# Nanobody substitutions against a HIT domain-containing protein

The target is a HIT domain-containing protein, or possibly one domain of it. Its site spans two helices and neighboring loops, mixing charged and hydrophobic side chains.

Target: MINFELDERLAADTLPIADLPLSRVLLMNDARYPWVILVPRHASISEVFELSANDQQQLWREATQLGDAMKEALGGDKVNIAALGNVVSQLHVHVVIRRHSDATWPAPVWGNGSPKPYDLDEQAQLRDQLLALINGLDV

Starting nanobody: QLQLVESGGGLVQAGGSLRLSCTASGSTDSMGWFRQGPGKEREFVAVITWRRERTYYVDSVKGRFTISRDNAKNTLYLQMNSLKSEDTAVYYCAALKGSDSFFFNYWGKGTRVTVSS

This is the structural model for those sequences.
Amino acid sequence: MINFELDERLAADTLPIADLPLSRVLLMNDARYPWVILVPRHASISEVFELSANDQQQLWREATQLGDAMKEALGGDKVNIAALGNVVSQLHVHVVIRRHSDATWPAPVWGNGSPKPYDLDEQAQLRDQLLALINGLDV
Amino acid sequence: QLQLVESGGGLVQAGGSLRLSCTASGSTDSMGWFRQGPGKEREFVAVITWRRERTYYVDSVKGRFTISRDNAKNTLYLQMNSLKSEDTAVYYCAALKGSDSFFFNYWGKGTRVTVSS
């Protein structure tokens, strides 16, 4: 956690939301999906198994509880949770709310089509809602 | 088109209570309350989710406000206790229904709440 520094590409593609006990929560700037990224605040970590067992459990708890809250509040059909890392090696976990009607169903969202940036009203509404969801989590 | 009608606003002294209601003309998914204070942007206040009826609140109202719904009456409530002057705002009911968007897509016209010190 000390000396944690967010990868520049992640920072450029996202909007900051809040910190959970372990992870920084980012909103992917793509209005096609409710899509957050959790970045464990550890320096020099690229793989989940480089975290302690307790932090691996904490990361999973944060991802699954936030995903559950988002699915229910935003009305999703499915949650996709993934750690990829082929482009940005800093460990980060995607939590994506999917709908049968979304732009790319049933395909994964990664590398599929062009991102649709949030406008200011969309951004403000979703940020506030995500903050409220995060405050309601038991993590 | 789904219609939302708020009621229950008014003038109240700090420390007092009000109960807002919002009647929907049909069924909804998640419902919530937003508010807009004088000279401020509209802000999220609370949401109650559709199936599990989980509730989430902005920090400034947590512990003081309670959101609930009566699905048989298509009515959303906001019980506001321990009111503060900073709670002064127009309160808007909002609903999510059958949309490809995750934004609340139906809005009421608002009900005014004024908290005097």

All structures and binding effects here are computed predictions, not laboratory measurements. Numbering is sequential along each chain, with no antibody scheme. Substitutions are always in the binder, and each mutant is compared with the parent sequence, the best design so far.

## p.Tyr56Asn + p.Phe103Thr

Tyr56 rests on target Ala69, Ala132 and Leu133, and Phe103 on target Tyr118, Glu122, Gln125 and Leu126. For binding, the pair is predicted to be harmful. The mutant cannot be placed reliably, perhaps because small polar side chains leave both hydrophobic patches uncovered.

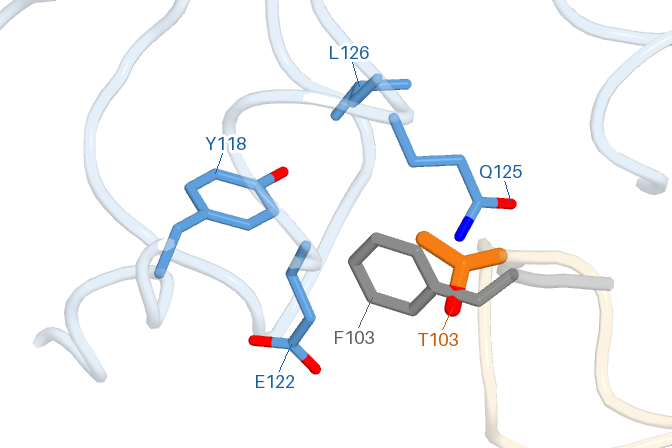
Binder p.Phe103Thr (old side chain gray, new orange) beside target Tyr118, Glu122, Gln125 and Leu126 (blue). In every panel, a dashed line is a polar contact in that particular model; only those that persist from model to model count as bonds in the text.

## p.Ser30Asn + p.Phe102Tyr

Ser30 hydrogen-bonds to the target backbone at Glu72 and Ala73, while Phe102 lies against target Tyr33, Pro34 and Arg99. The prediction reads as a large gain in affinity, and this becomes the parent sequence. Asn30 keeps both bonds, Tyr102 trades target Tyr33 for Leu74, and binder Leu96 leaves that leucine. Either substitution could be responsible.

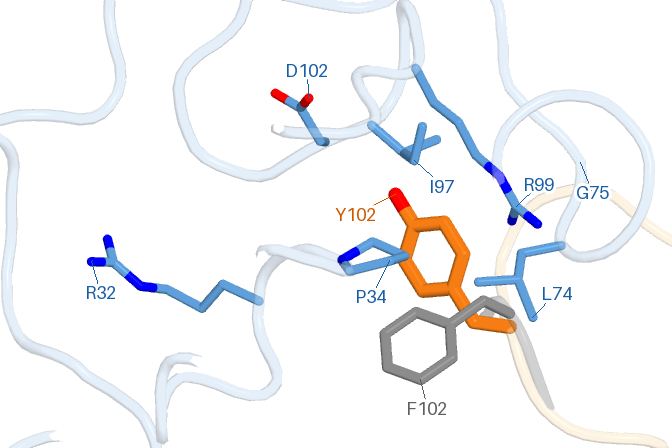
Binder p.Phe102Tyr among target Pro34, Leu74 and Arg99.

## p.Thr49Phe + p.Glu53Ser

Thr49 hydrogen-bonds to target Glu72 and contacts Ala73; binder Glu53 only grazes that glutamate. As modelled, the pair strongly disfavors complex formation. No dependable pose emerges, plausibly because phenylalanine lacks threonine's hydroxyl and crowds the helix, though Ser53 may contribute.

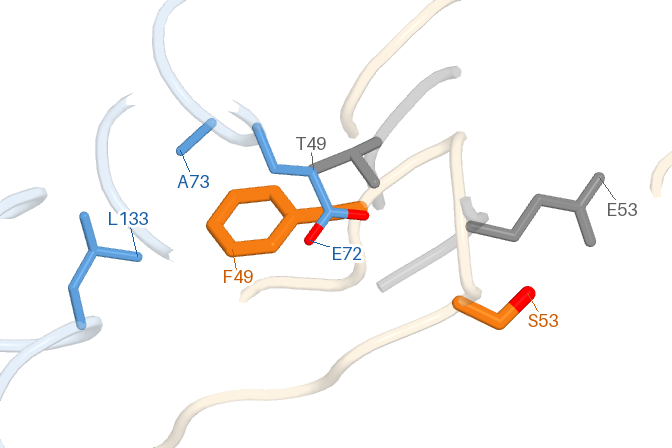
Binder p.Thr49Phe + p.Glu53Ser near target Glu72, Ala73 and Leu133.

## p.Ser99Leu + p.Phe104Asn

Through their backbones, Ser99 hydrogen-bonds to target Arg99 and Phe104 to target Gln125. The computed effect on binding is harmful. Both bonds disappear, which probably outweighs gains elsewhere, including a salt bridge from binder Arg54 to target Glu72.

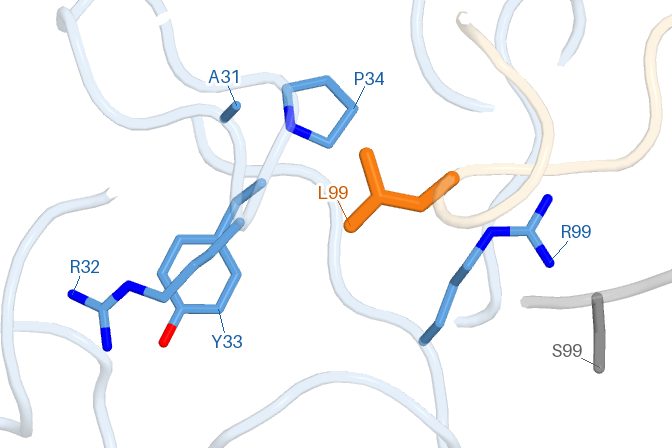
Binder p.Ser99Leu near target Arg32 and Arg99, with the old binder overlaid on the new pose.

## p.Glu53Gly + p.Phe104Leu

Glu53 brushes target Glu72, and the Phe104 backbone bonds to target Gln125. A loss in affinity is expected. The contacts persist and do not explain it, although glycine might loosen its loop.

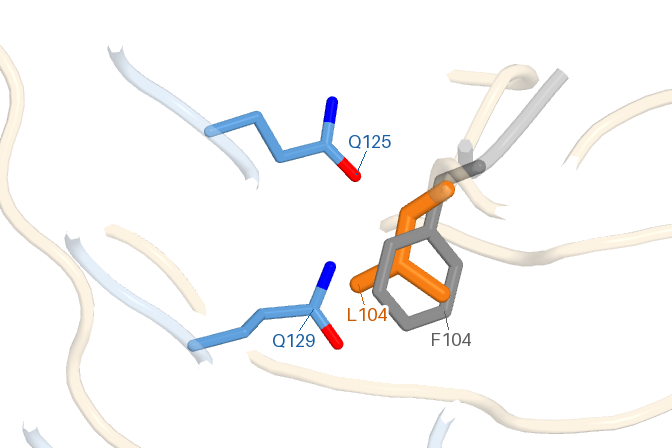
Binder p.Phe104Leu beside target Gln125 and Gln129.

## p.Asp100Gln + p.Tyr102Leu

Asp100 hardly reaches target Arg99, whereas Tyr102 sits against target Pro34, Leu74 and Arg99. The pair is predicted to disfavor complex formation. The Gln100 backbone bonds to target Arg99, but Leu102 retains only target Pro34, and binder Phe104 loses its backbone bond. Leucine may be too short to replace the ring.

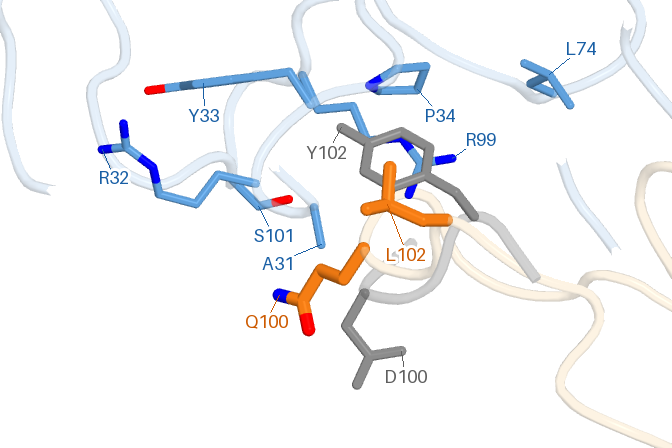
Binder p.Asp100Gln + p.Tyr102Leu near target Pro34, Leu74 and Arg99.

## p.Tyr56Leu + p.Phe104Arg

Tyr56 covers target Ala69, Ala132 and Leu133; Phe104 makes its backbone bond to target Gln125. For predicted binding, the pair is very harmful. The binder's placement becomes uncertain, as with the earlier replacement of Tyr56. This suggests that the tyrosine matters, although neither mutant isolates it.

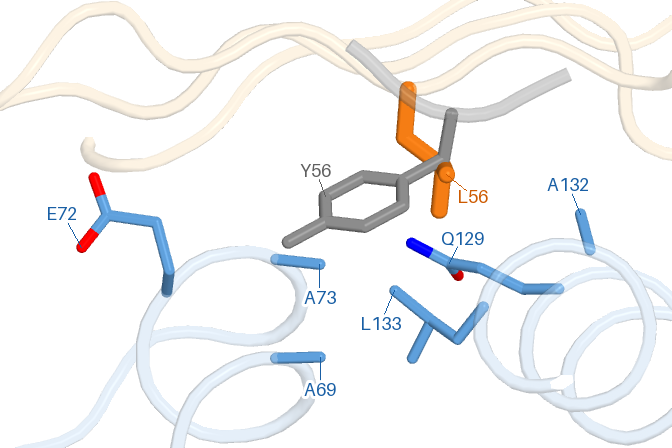
Binder p.Tyr56Leu facing target Ala69, Ala132 and Leu133.

## p.Phe103Tyr

Phe103 touches target Tyr118, Glu122 and Gln125. Adding a hydroxyl probably costs affinity, according to the prediction. Tyr103 keeps only the latter two contacts, and its longer, polar tip may fit this partly hydrophobic patch poorly.

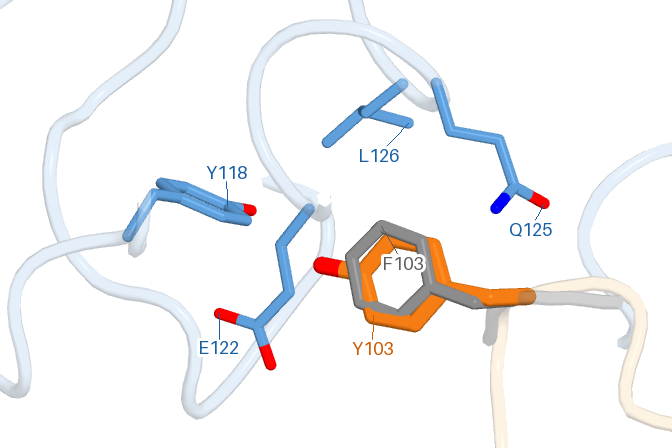
Binder p.Phe103Tyr beside target Tyr118, Glu122 and Gln125.

## p.Phe103Leu

The same phenylalanine, against target Tyr118, Glu122 and Gln125, now becomes leucine. This likely favors the modelled complex and is carried forward. Leu103 exchanges target Tyr118 for Leu126. Binder Tyr102 gains hydrogen bonds to target Tyr118 and the Ala31 backbone, and binder Phe104 settles against target Gln125. A smaller hydrophobic side chain seems to let the loop seat better.

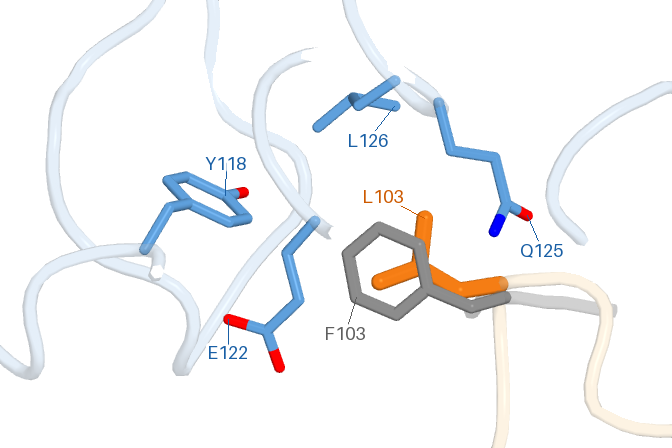
Binder p.Phe103Leu beside target Tyr118, Glu122, Gln125 and Leu126.

## p.Tyr102Phe + p.Leu103Tyr

Tyr102 hydrogen-bonds to target Ala31 and Tyr118, while Leu103 meets target Glu122, Gln125 and Leu126. The pair does great harm to computed binding. Phe102 still packs but forms neither bond, and Tyr103 loses target Gln125 and Leu126. The missing hydroxyl at 102 may compound tyrosine's poor fit at 103.

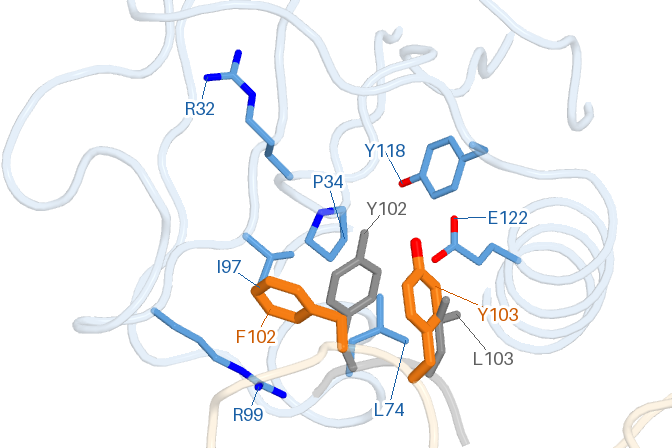
Binder p.Tyr102Phe + p.Leu103Tyr among target Pro34, Leu74, Tyr118 and Glu122.

## p.Tyr102Arg + p.Leu103Glu

Tyr102 nestles among target Tyr33, Pro34, Leu74 and Tyr118, and Leu103 adjoins target Glu122. The expected result is a large loss in affinity. Arg102 shifts to target Ala31 and Arg32, Glu103 sits near target Glu122, and binder Phe104 lets go of target Gln125. Lost hydrophobic packing and repulsion between acids are likely causes.

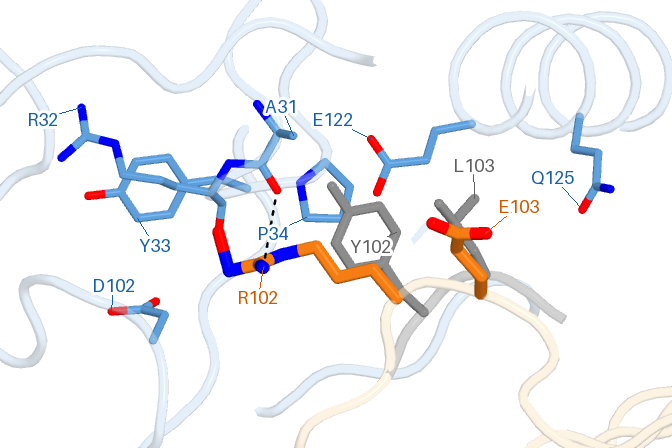
Binder p.Tyr102Arg + p.Leu103Glu near target Ala31, Arg32 and Glu122.

## p.Leu96Gln

Leu96 has no consistent partner on the target. Glutamine likely leaves modelled complex formation unaffected, so the parent sequence stays. Gln96 bonds to the backbone of target Leu74, a gain perhaps offset as binder Arg51 approaches the similarly charged target Lys71.

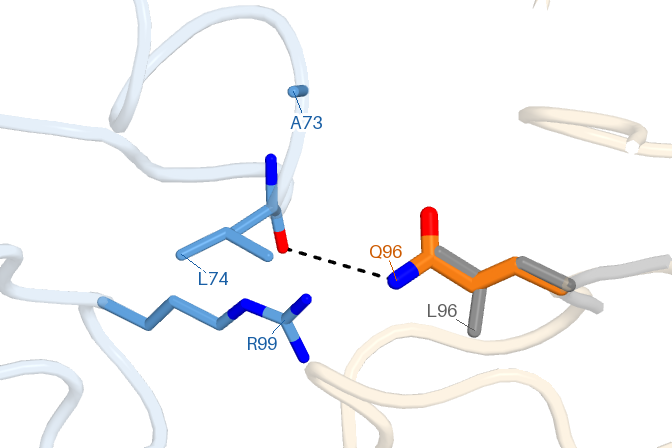
Binder p.Leu96Gln near target Ala73, Leu74 and Arg99.

## p.Arg54Ile

Arg54 forms a salt bridge with target Asp68 and leans on Glu72. For predicted binding, the substitution is inconsequential, and it is not kept. Ile54 preserves the packing without the bridge, while binder Tyr102 loses its hydrogen bonds. These polar contacts therefore appear dispensable.

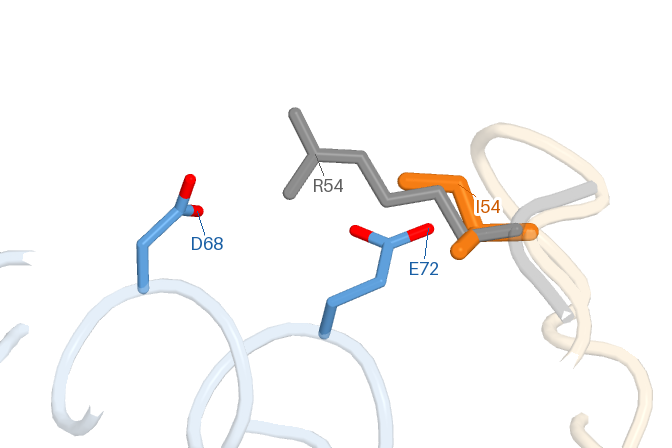
Binder p.Arg54Ile beside target Asp68 and Glu72.

## p.Ser99Asp

Ser99 holds target Arg99 through a backbone hydrogen bond. The prediction points to a gain in affinity, and aspartate joins the parent sequence. Asp99 keeps that bond, adding a salt bridge to the arginine and a hydrogen bond to target Ser101. Charge pairing probably explains the gain, which comes even though binder Tyr102 loses its hydrogen bonds.

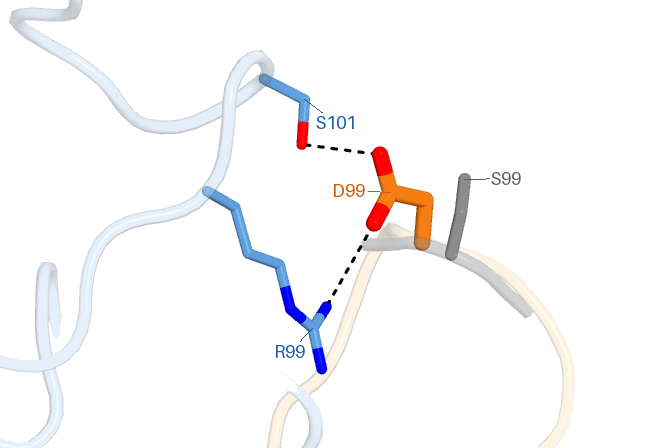
Binder p.Ser99Asp beside target Arg99 and Ser101.

## p.Leu96Gln + p.Phe104Leu

Leu96 now skims target Arg99, while Phe104 bonds to target Gln125 and lies against it and Gln129. The pair is predicted to favor complex formation and is kept. Gln96 makes only glancing contact with target Leu74 and Arg99, and Leu104 retains just the backbone bond. The contacts do not explain the gain. Earlier, Gln96 alone is neutral and Leu104 with Gly53 is unfavorable, so context may matter.

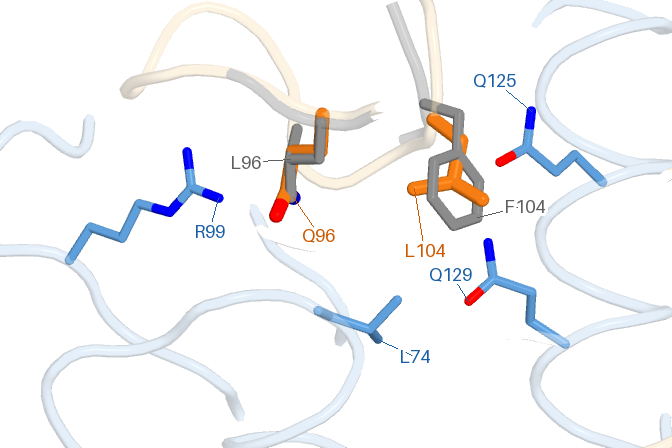
Binder p.Leu96Gln + p.Phe104Leu near target Leu74, Arg99, Gln125 and Gln129.

## Resulting design

The best design carries p.Ser30Asn + p.Leu96Gln + p.Ser99Asp + p.Phe102Tyr + p.Phe103Leu + p.Phe104Leu. It is predicted to bind far better than the start, with a confidently modelled interface.

Final sequence: QLQLVESGGGLVQAGGSLRLSCTASGSTDNMGWFRQGPGKEREFVAVITWRRERTYYVDSVKGRFTISRDNAKNTLYLQMNSLKSEDTAVYYCAAQKGDDSYLLNYWGKGTRVTVSS

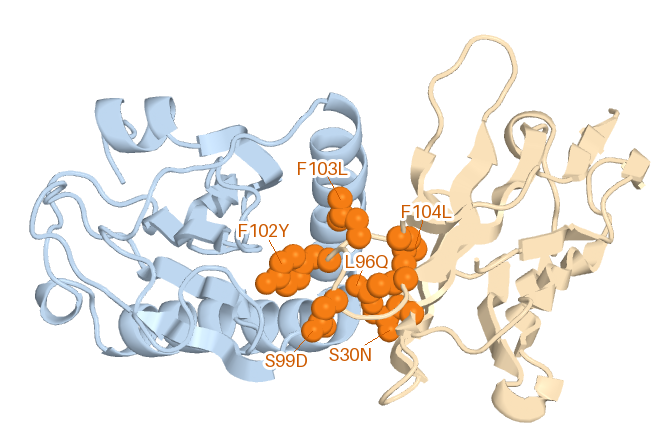
The whole complex, with the target pale blue, the binder pale orange and substituted side chains as orange spheres.

## What the target wants

The predictions favor an acid at binder position 99, facing target Arg99; tyrosine at 102, over target Pro34 and Leu74; and a compact hydrophobic leucine at 103, against target Leu126. At 104, both leucine and phenylalanine preserve the backbone bond to target Gln125.

Along the helices, the favored designs keep Tyr56 on the hydrophobic patch around target Leu133, and surround target Glu72 with hydrogen bonds from binder Asn30 and Thr49 and a salt bridge from binder Arg52. The charge at 54 appears optional.

The predictions argue against tyrosine at 103. On the evidence of paired substitutions, they also discourage charges at 102 and 103, bulk at 49, smaller residues at 56 and polar residues at 104.